User: How does this antibody Fv sit on its target, a KTSC domain-containing protein from Lacticaseibacillus?

Target: MLTMIEQQTRNDVQISIDDSTFITVVPSAVYNLEVWEYVDGSRPHRMGRMDYKFNRDSFAGFIYRLFPGVDFVKIHDLQKQINPFFDFEV

Starting design: VH: EVQLVQSGAEVKKPGSSVKVSCKASGGSLRSFGVSWVRQAPGQGLEWMGGIDVIYGTINYAQKFQGRVTITADESTSTAYMELSSLRSEDTAVYYCARTNSIDPGLLISWGQGTLVTVSS VL: NFMLTQPHSVSESPGKTVTISCTRSSGSIGDVPVYWYQQRPGSAPTTVIYRNKYRLSGVPDRFSGSIDSSSNSASLTISGLKTEDEADYYCQSYDVSLRELVFGGGTKLTVL

Structure prediction before any mutation:
């Protein structure tokens, strides 16, 4: 389901976490990382956003607040996928 | 959408084992995890354990630790739950449920259930 | 280690509103999300509410979920009751320290 968000953020990077959750990265934005959730084709809703560019050490806490049961291995893997989009812009 | 189809009903003797399968169709196990929940006749839901297929992380409820084994075969999109040393109180309907890999507490959709009857 | 306590049964007339409570025995109800499941007789459960308040696709908007910190409980509210709402309802949350899913005991809803 393509939305107005995709049209308005066409230089976005979308990183799928699983079939119901994904992260969007827009390195030039103030809130450059957002976490989204949808289930069974429902409309996505934004669970949270952060300034990852200048606060990547806070990412684990941010994710734990949204998903208290998350395994650290998953957080680490997500950061490995996210970091390349910020490593070349600072 | 992802459908979970479970193996058929089983009748088992005390002391034996049962292995229930849960096949995902319309999606890949690489995108989500699987939890196992049972329900004895007239009783409530009881979580047994779950697997995150992406990372291979397995968690078992303490009550079942040592008796339950949860596995998955990504190539066939099938998860399995094996319960050993069966007793009559293990008579229940066993459900698999789709969860996501980042929030193991979320059960999104459920299989149809598998009745396991343990009797002498 | 916590338990979720639900009333054993509730009943209400068609068109009315019912609230099913889910009280957490230790720790804060607000620390970990609450989920709700509907189970009609002879059927598998279906997910109704996730993360305290969001409905799954296809769930009527007369179903709503909420959290109350003062009573340390979650609630499922069903307005405009219909006879098809007659089912068992379970709340569920996650024990982070044990890495276990915890279900409430279930509530039988009768629509009279």

Model: All structures and outcomes here are computed, and none comes from an assay. Numbering is sequential along each chain, with HC and LC marking the binder's heavy and light chains.

In CDR-H3, HC Ile102 rests against target Ile17, Thr21, Phe67 and Val70, while HC Ser101 hydrogen-bonds to target Ile17, Asp18 and Lys74. HC Asp52, HC Arg98 and LC Arg51 form salt bridges with target Lys74, Asp40 and Glu37, respectively.

User: What do HC p.Asn100His and HC p.Ile102Phe do?

Model: The modelled interface improves, making this the incumbent. HC His100 trades target Asp18 for Thr21 and Phe67. HC Phe102 gives up target Thr21 and a backbone hydrogen bond to Asp18, but reaches Ile63, Lys74 and Leu78. The ring plausibly fills this hydrophobic pocket better, though the step isolates neither change.

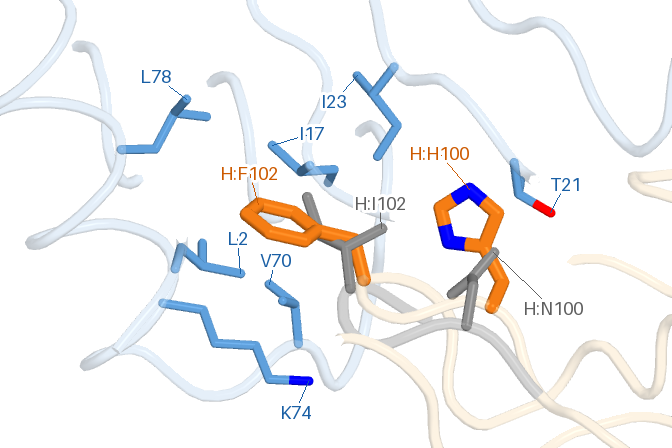
HC p.Asn100His and p.Ile102Phe, old side chains gray and new orange, with target Ile17, Thr21 and Leu78 in blue. Here and below, any dashes link polar atoms that lie close in one sampled model; the description keeps to bonds found in a majority of the models.

User: And HC p.His100Ile with HC p.Phe102Val?

Model: The calculation strongly disfavors them, so the incumbent stays. No reliable pose emerges. Replacing both rings that touched target Phe67 with smaller, branched side chains may leave too little packing.

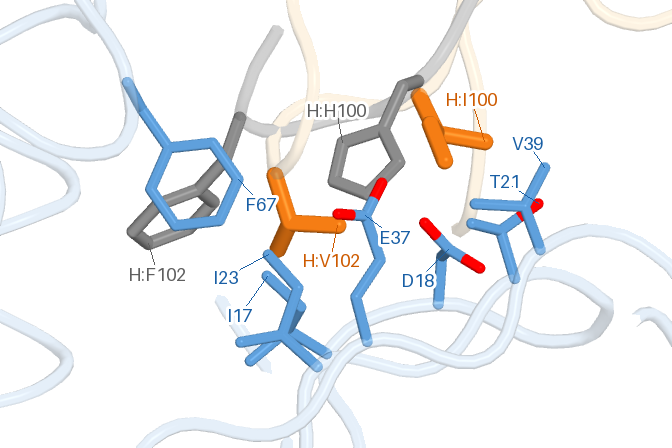
HC p.His100Ile and p.Phe102Val, overlaid on the earlier pose near target Ile17, Thr21 and Phe67.

User: What about HC p.Ser101Arg with HC p.Phe102Met?

Model: They come out far behind in the prediction. The serine bonded to target Asp18 and the phenylalanine filled the pocket, but their replacements cannot be placed with confidence, leaving the cause unresolved.

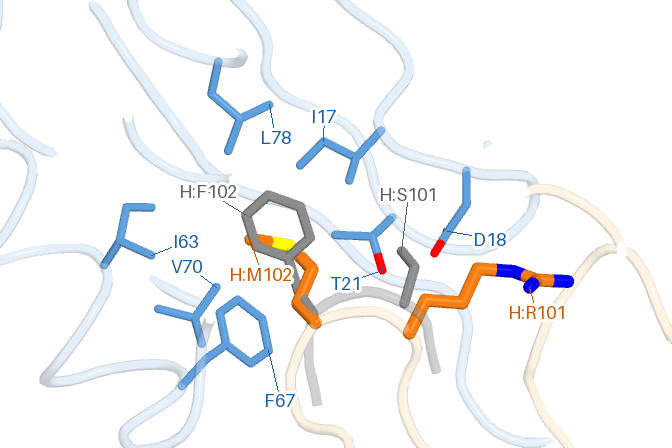
HC p.Ser101Arg and p.Phe102Met near target Asp18, Ile63 and Phe67.

User: How do HC p.Phe102Trp and LC p.Leu56Phe fare?

Model: The modelled interface deteriorates. HC Trp102 keeps the pocket contacts and adds target Ile75, while LC Phe56 in CDR-L2 adds target Asp40 to Val39. However, HC Arg98 loses a hydrogen bond to target Ser20, and HC Phe32 leaves target Asp19. The added bulk may displace its neighbors.

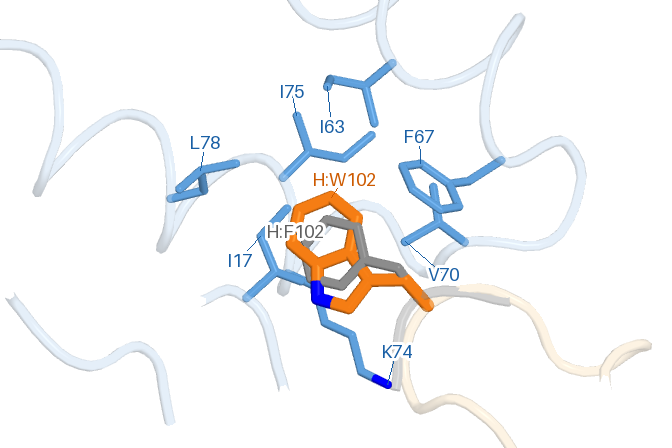
HC p.Phe102Trp among target Ile63, Phe67, Ile75 and Leu78.

User: What of HC p.Tyr55Phe with LC p.Tyr94Arg?

Model: This step is heavily disfavored by the calculation, with no dependable pose. HC Tyr55 in CDR-H2 lay against target Lys74, and LC Tyr94 in CDR-L3 against target Gly69. Either the lost hydroxyl or the swap of a ring for a charge could be responsible.

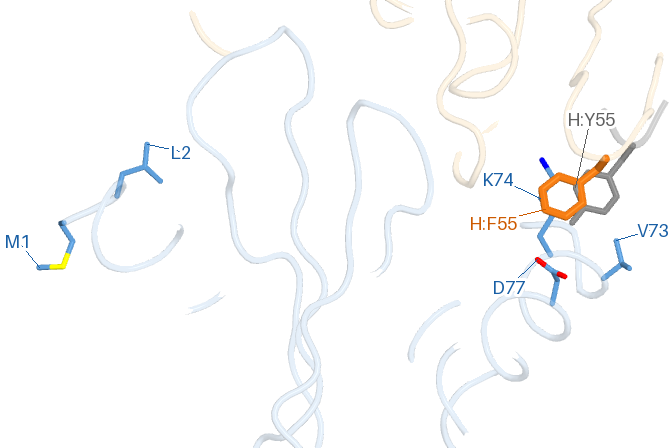
HC p.Tyr55Phe beside target Val73, Lys74 and Asp77.

User: And HC p.Ser28Asp with LC p.Tyr50Trp?

Model: They fall far behind in the prediction, and the binder's placement becomes uncertain. HC Ser28 in CDR-H1 had no lasting contact, while framework LC Tyr50 touched target Val39. Tryptophan might crowd that surface, or aspartate might repel the acidic target.

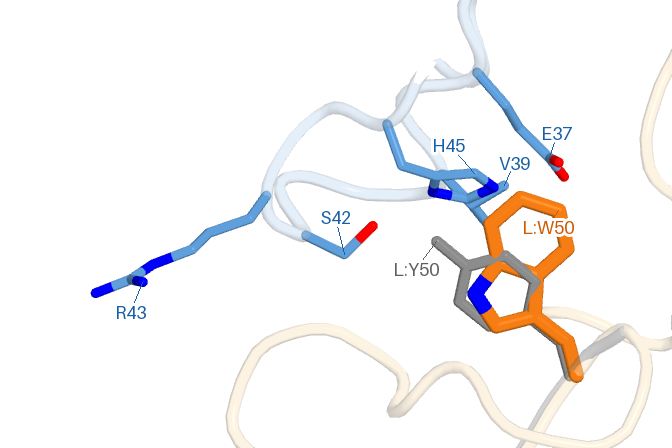
LC p.Tyr50Trp, overlaid on the earlier pose near target Glu37, Val39 and His45.

User: What happens with HC p.His100Asn and HC p.Leu106Phe?

Model: The calculation favors the pair, and both enter the incumbent. The restored HC Asn100 leaves target Thr21 and Phe67 to touch Asp18 and hydrogen-bond to Ser20. HC Phe106, also in CDR-H3, meets target Val39 as leucine did, perhaps covering it better. LC Ser57 gains a backbone hydrogen bond to target Ser42, although HC Ser101 loses side-chain contact with target Asp18.

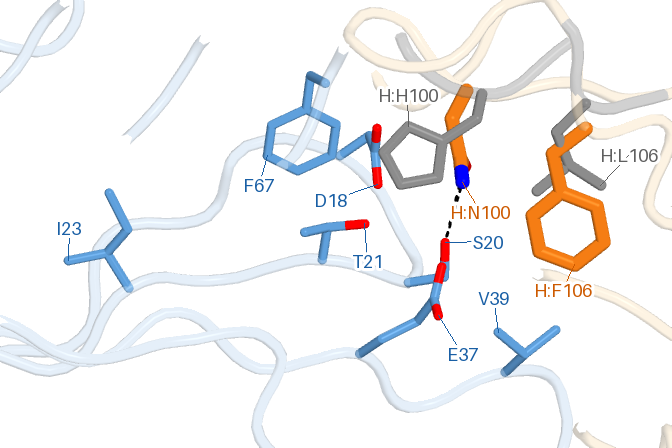
HC p.His100Asn and p.Leu106Phe near target Asp18, Ser20 and Val39.

User: How about HC p.Tyr55Leu with HC p.Ser101Lys?

Model: The modelled interface deteriorates sharply. HC Leu55 keeps target Lys74 but trades Asp77 for Asp71 and Val73. HC Lys101 retains its backbone bonds, yet brings positive charge near target Lys74, a possible penalty. LC Arg99 also loses its salt bridge with target Asp71.

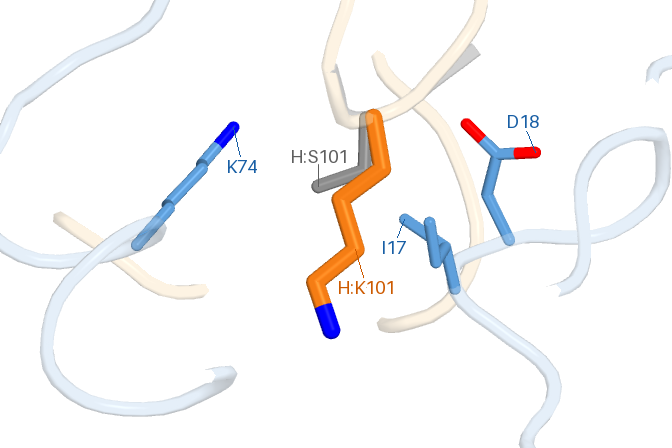
HC p.Ser101Lys beside target Ile17, Asp18 and Lys74.

User: And HC p.Arg98Tyr with LC p.Leu56Gly?

Model: They are strongly disfavored by the calculation, which finds no trustworthy pose. Tyrosine cannot replace the salt bridge to target Asp40, and glycine has no side chain to cover target Val39. Either loss could matter.

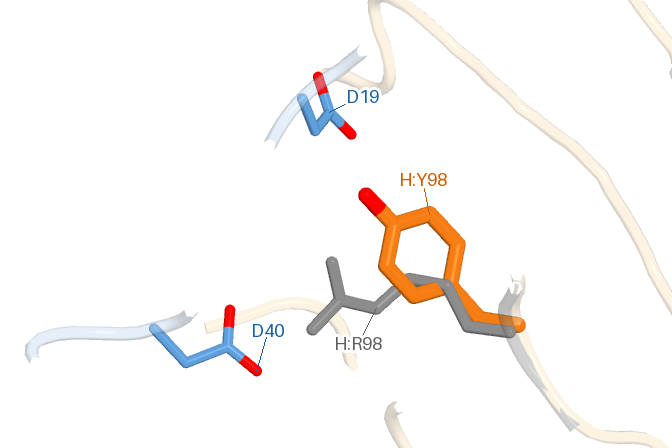
HC p.Arg98Tyr, overlaid on the earlier pose near target Asp19 and Asp40.

User: What do HC p.Ser28Ile and LC p.Val32Pro give?

Model: They come out behind in the prediction. HC Ile28 only grazes target Asp19, and LC Pro32 in CDR-L1 sits more fully against target Pro68 than valine did. But LC Pro33 loses that contact, and HC Ser31 loses its backbone bond to target Asp19, which may outweigh the gains.

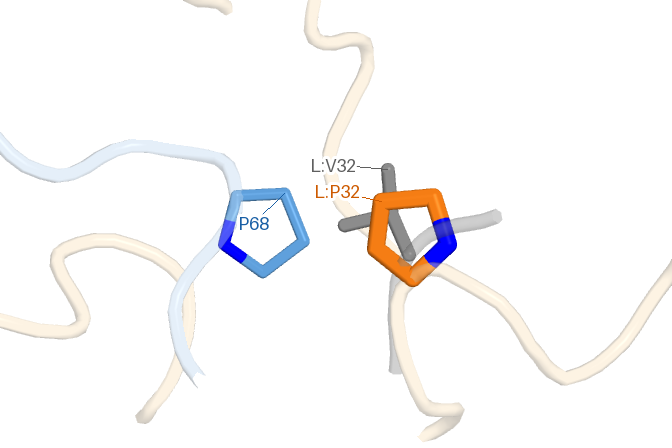
LC p.Val32Pro beside target Pro68.

User: What about HC p.Ser101Ile alone?

Model: It comes out ahead in the prediction and joins the incumbent. The backbone bonds to target Asp18 and Lys74 persist, and the side chain now lies against both. Uncharged, branched bulk seems to add packing while preserving those bonds.

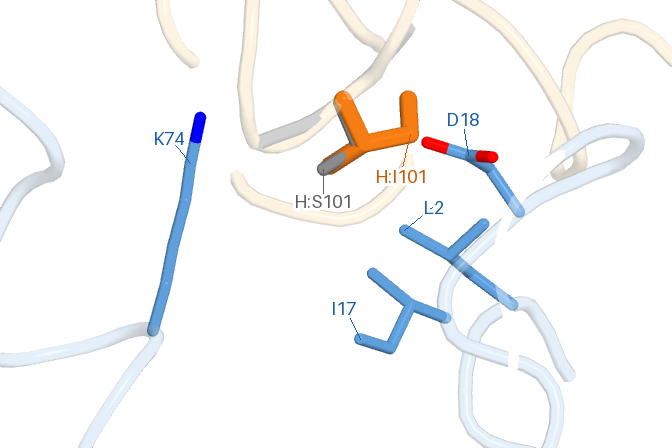
HC p.Ser101Ile beside target Ile17, Asp18 and Lys74.

User: And HC p.Asp103Asn?

Model: The modelled interface improves, so the change is kept. The contacts do not explain why: this CDR-H3 residue loosens against target Phe67, and HC Ile101 stops packing against target Lys74. Removing a negative charge beside a hydrophobic patch may help.

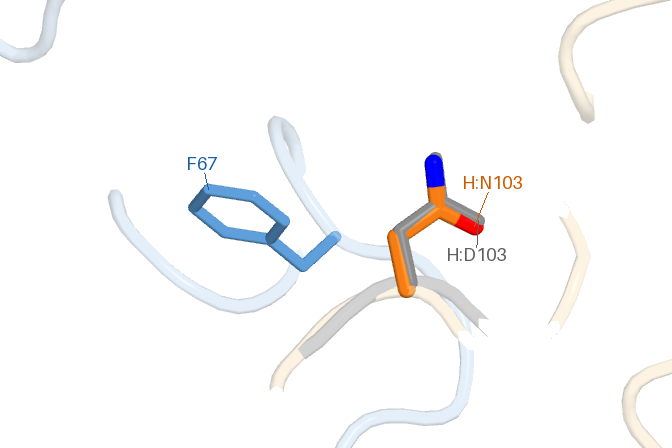
HC p.Asp103Asn beside target Phe67.

User: How does HC p.Phe102Met do by itself?

Model: The calculation disfavors it. Methionine retains target Ile17, Phe67, Val70 and Lys74 but misses Ile63 and Leu78, suggesting that a slender, flexible chain fills the pocket less well than the ring.

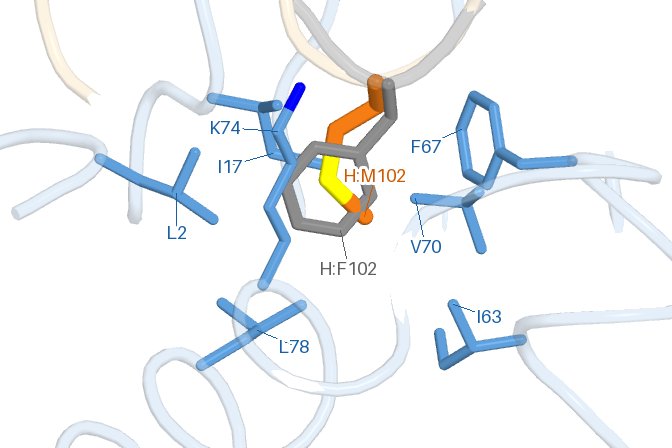
HC p.Phe102Met among target Ile17, Ile63, Phe67 and Leu78.

User: What about HC p.Ile108Tyr?

Model: It lands far behind in the prediction. This CDR-H3 isoleucine only brushed target Asp19, Ser20, Val39 and Asp40. Tyrosine presses against Ser20 and Val39, while LC Ser57 loses its bond to target Ser42. Crowding is possible, but the contacts hardly explain so large a drop.

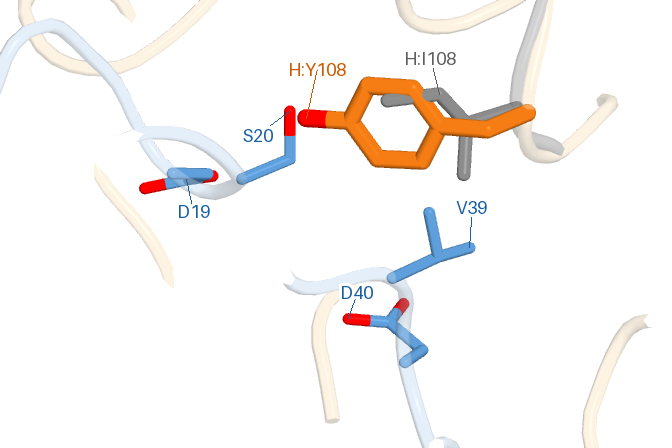
HC p.Ile108Tyr near target Ser20, Val39 and Asp40.

User: And LC p.Asp31Asn with LC p.Arg51Gly?

Model: The modelled interface deteriorates. LC residue 31 skims target Pro68 either way, whereas LC Gly51 forfeits the salt bridge to target Glu37 and the packing against Met47. That loss is the likelier cause, though it is not isolated.

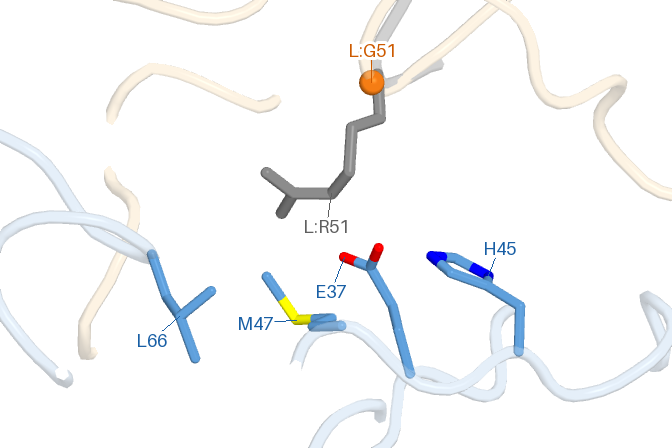
LC p.Arg51Gly near target Glu37, Met47 and Leu66.

User: What does HC p.Ile101Pro do?

Model: It is heavily disfavored by the calculation. Proline still touches target Asp18 and bonds to Lys74, but the backbone bond to Asp18 disappears, plausibly because proline has no amide hydrogen. HC Ser31 also lets go of target Asp19.

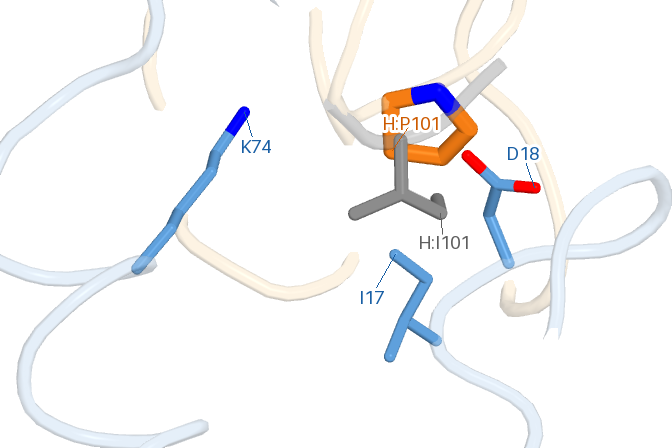
HC p.Ile101Pro beside target Ile17, Asp18 and Lys74.

User: And HC p.Phe106Leu?

Model: This reversal comes out behind in the prediction. Leucine scarcely reaches target Val39, and the bond from LC Ser57 to target Ser42 is lost. This supports a contribution from the ring in the earlier paired step.

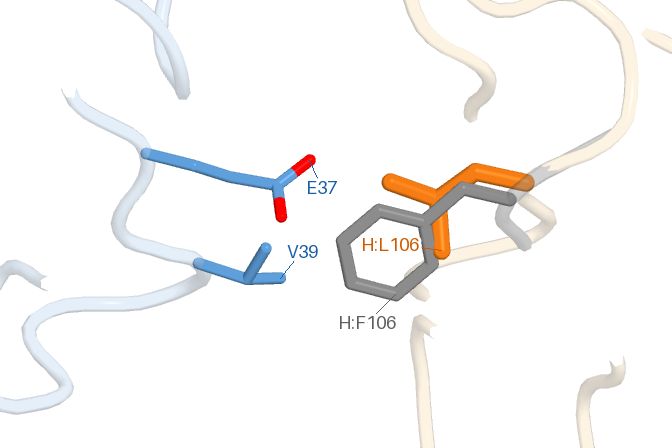
HC p.Phe106Leu beside target Glu37 and Val39.

User: How do HC p.Thr57Gln and HC p.Ile101Glu fare?

Model: The modelled interface deteriorates greatly. In CDR-H2, HC Gln57 loses threonine's hydrogen bond to target Lys74. HC Glu101 contacts Lys74 but abandons target Asp18, perhaps through charge repulsion, and HC Ser31 separates from target Asp19.

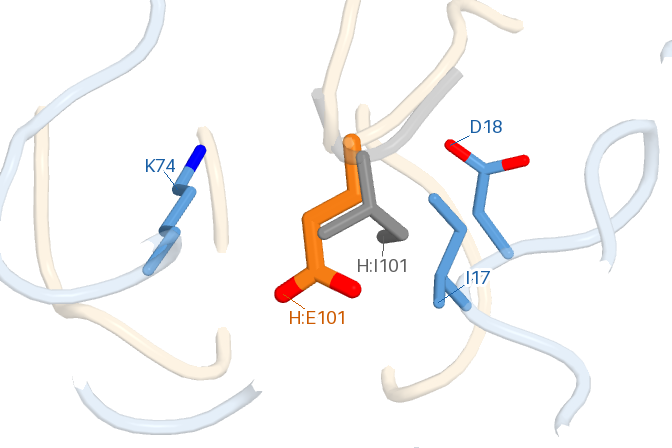
HC p.Ile101Glu beside target Ile17, Asp18 and Lys74.

User: Which design is best overall?

Model: The incumbent carrying HC p.Ser101Ile, p.Ile102Phe, p.Asp103Asn and p.Leu106Phe. It comes out far ahead of the start in the prediction, with a confidently modelled interface.

Final design: VH: EVQLVQSGAEVKKPGSSVKVSCKASGGSLRSFGVSWVRQAPGQGLEWMGGIDVIYGTINYAQKFQGRVTITADESTSTAYMELSSLRSEDTAVYYCARTNIFNPGFLISWGQGTLVTVSS VL: NFMLTQPHSVSESPGKTVTISCTRSSGSIGDVPVYWYQQRPGSAPTTVIYRNKYRLSGVPDRFSGSIDSSSNSASLTISGLKTEDEADYYCQSYDVSLRELVFGGGTKLTVL

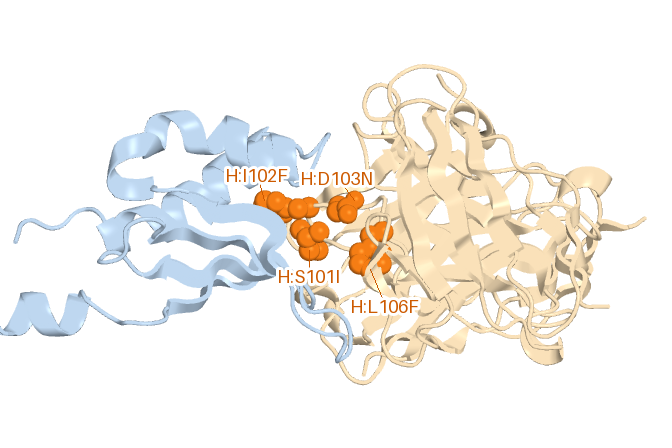
The final complex, with the target pale blue, the binder pale orange and side chains differing from the start as orange spheres.

User: What does this target want from a binder?

Model: The predictions favor a largely hydrophobic CDR-H3. That means phenylalanine at HC 102 for the pocket lined by target Ile17, Ile63, Phe67, Val70 and Leu78, and isoleucine at HC 101 with its backbone bonded to target Asp18 and Lys74. They also prefer neutral asparagine at HC 103 and phenylalanine at HC 106 against target Val39.

Around this core, the favored design keeps complementary charges at HC Asp52, HC Arg98 and LC Arg51, tyrosines at HC 55 and LC 50, and the backbone bond from HC Ser31 to target Asp19, though none was tested alone.

The predictions argue against proline at HC 101, methionine at HC 102 and tyrosine at HC 108. Paired changes also cast doubt on charges at HC 101 and on valine or tryptophan at HC 102. Extra contact alone does not ensure better predicted binding.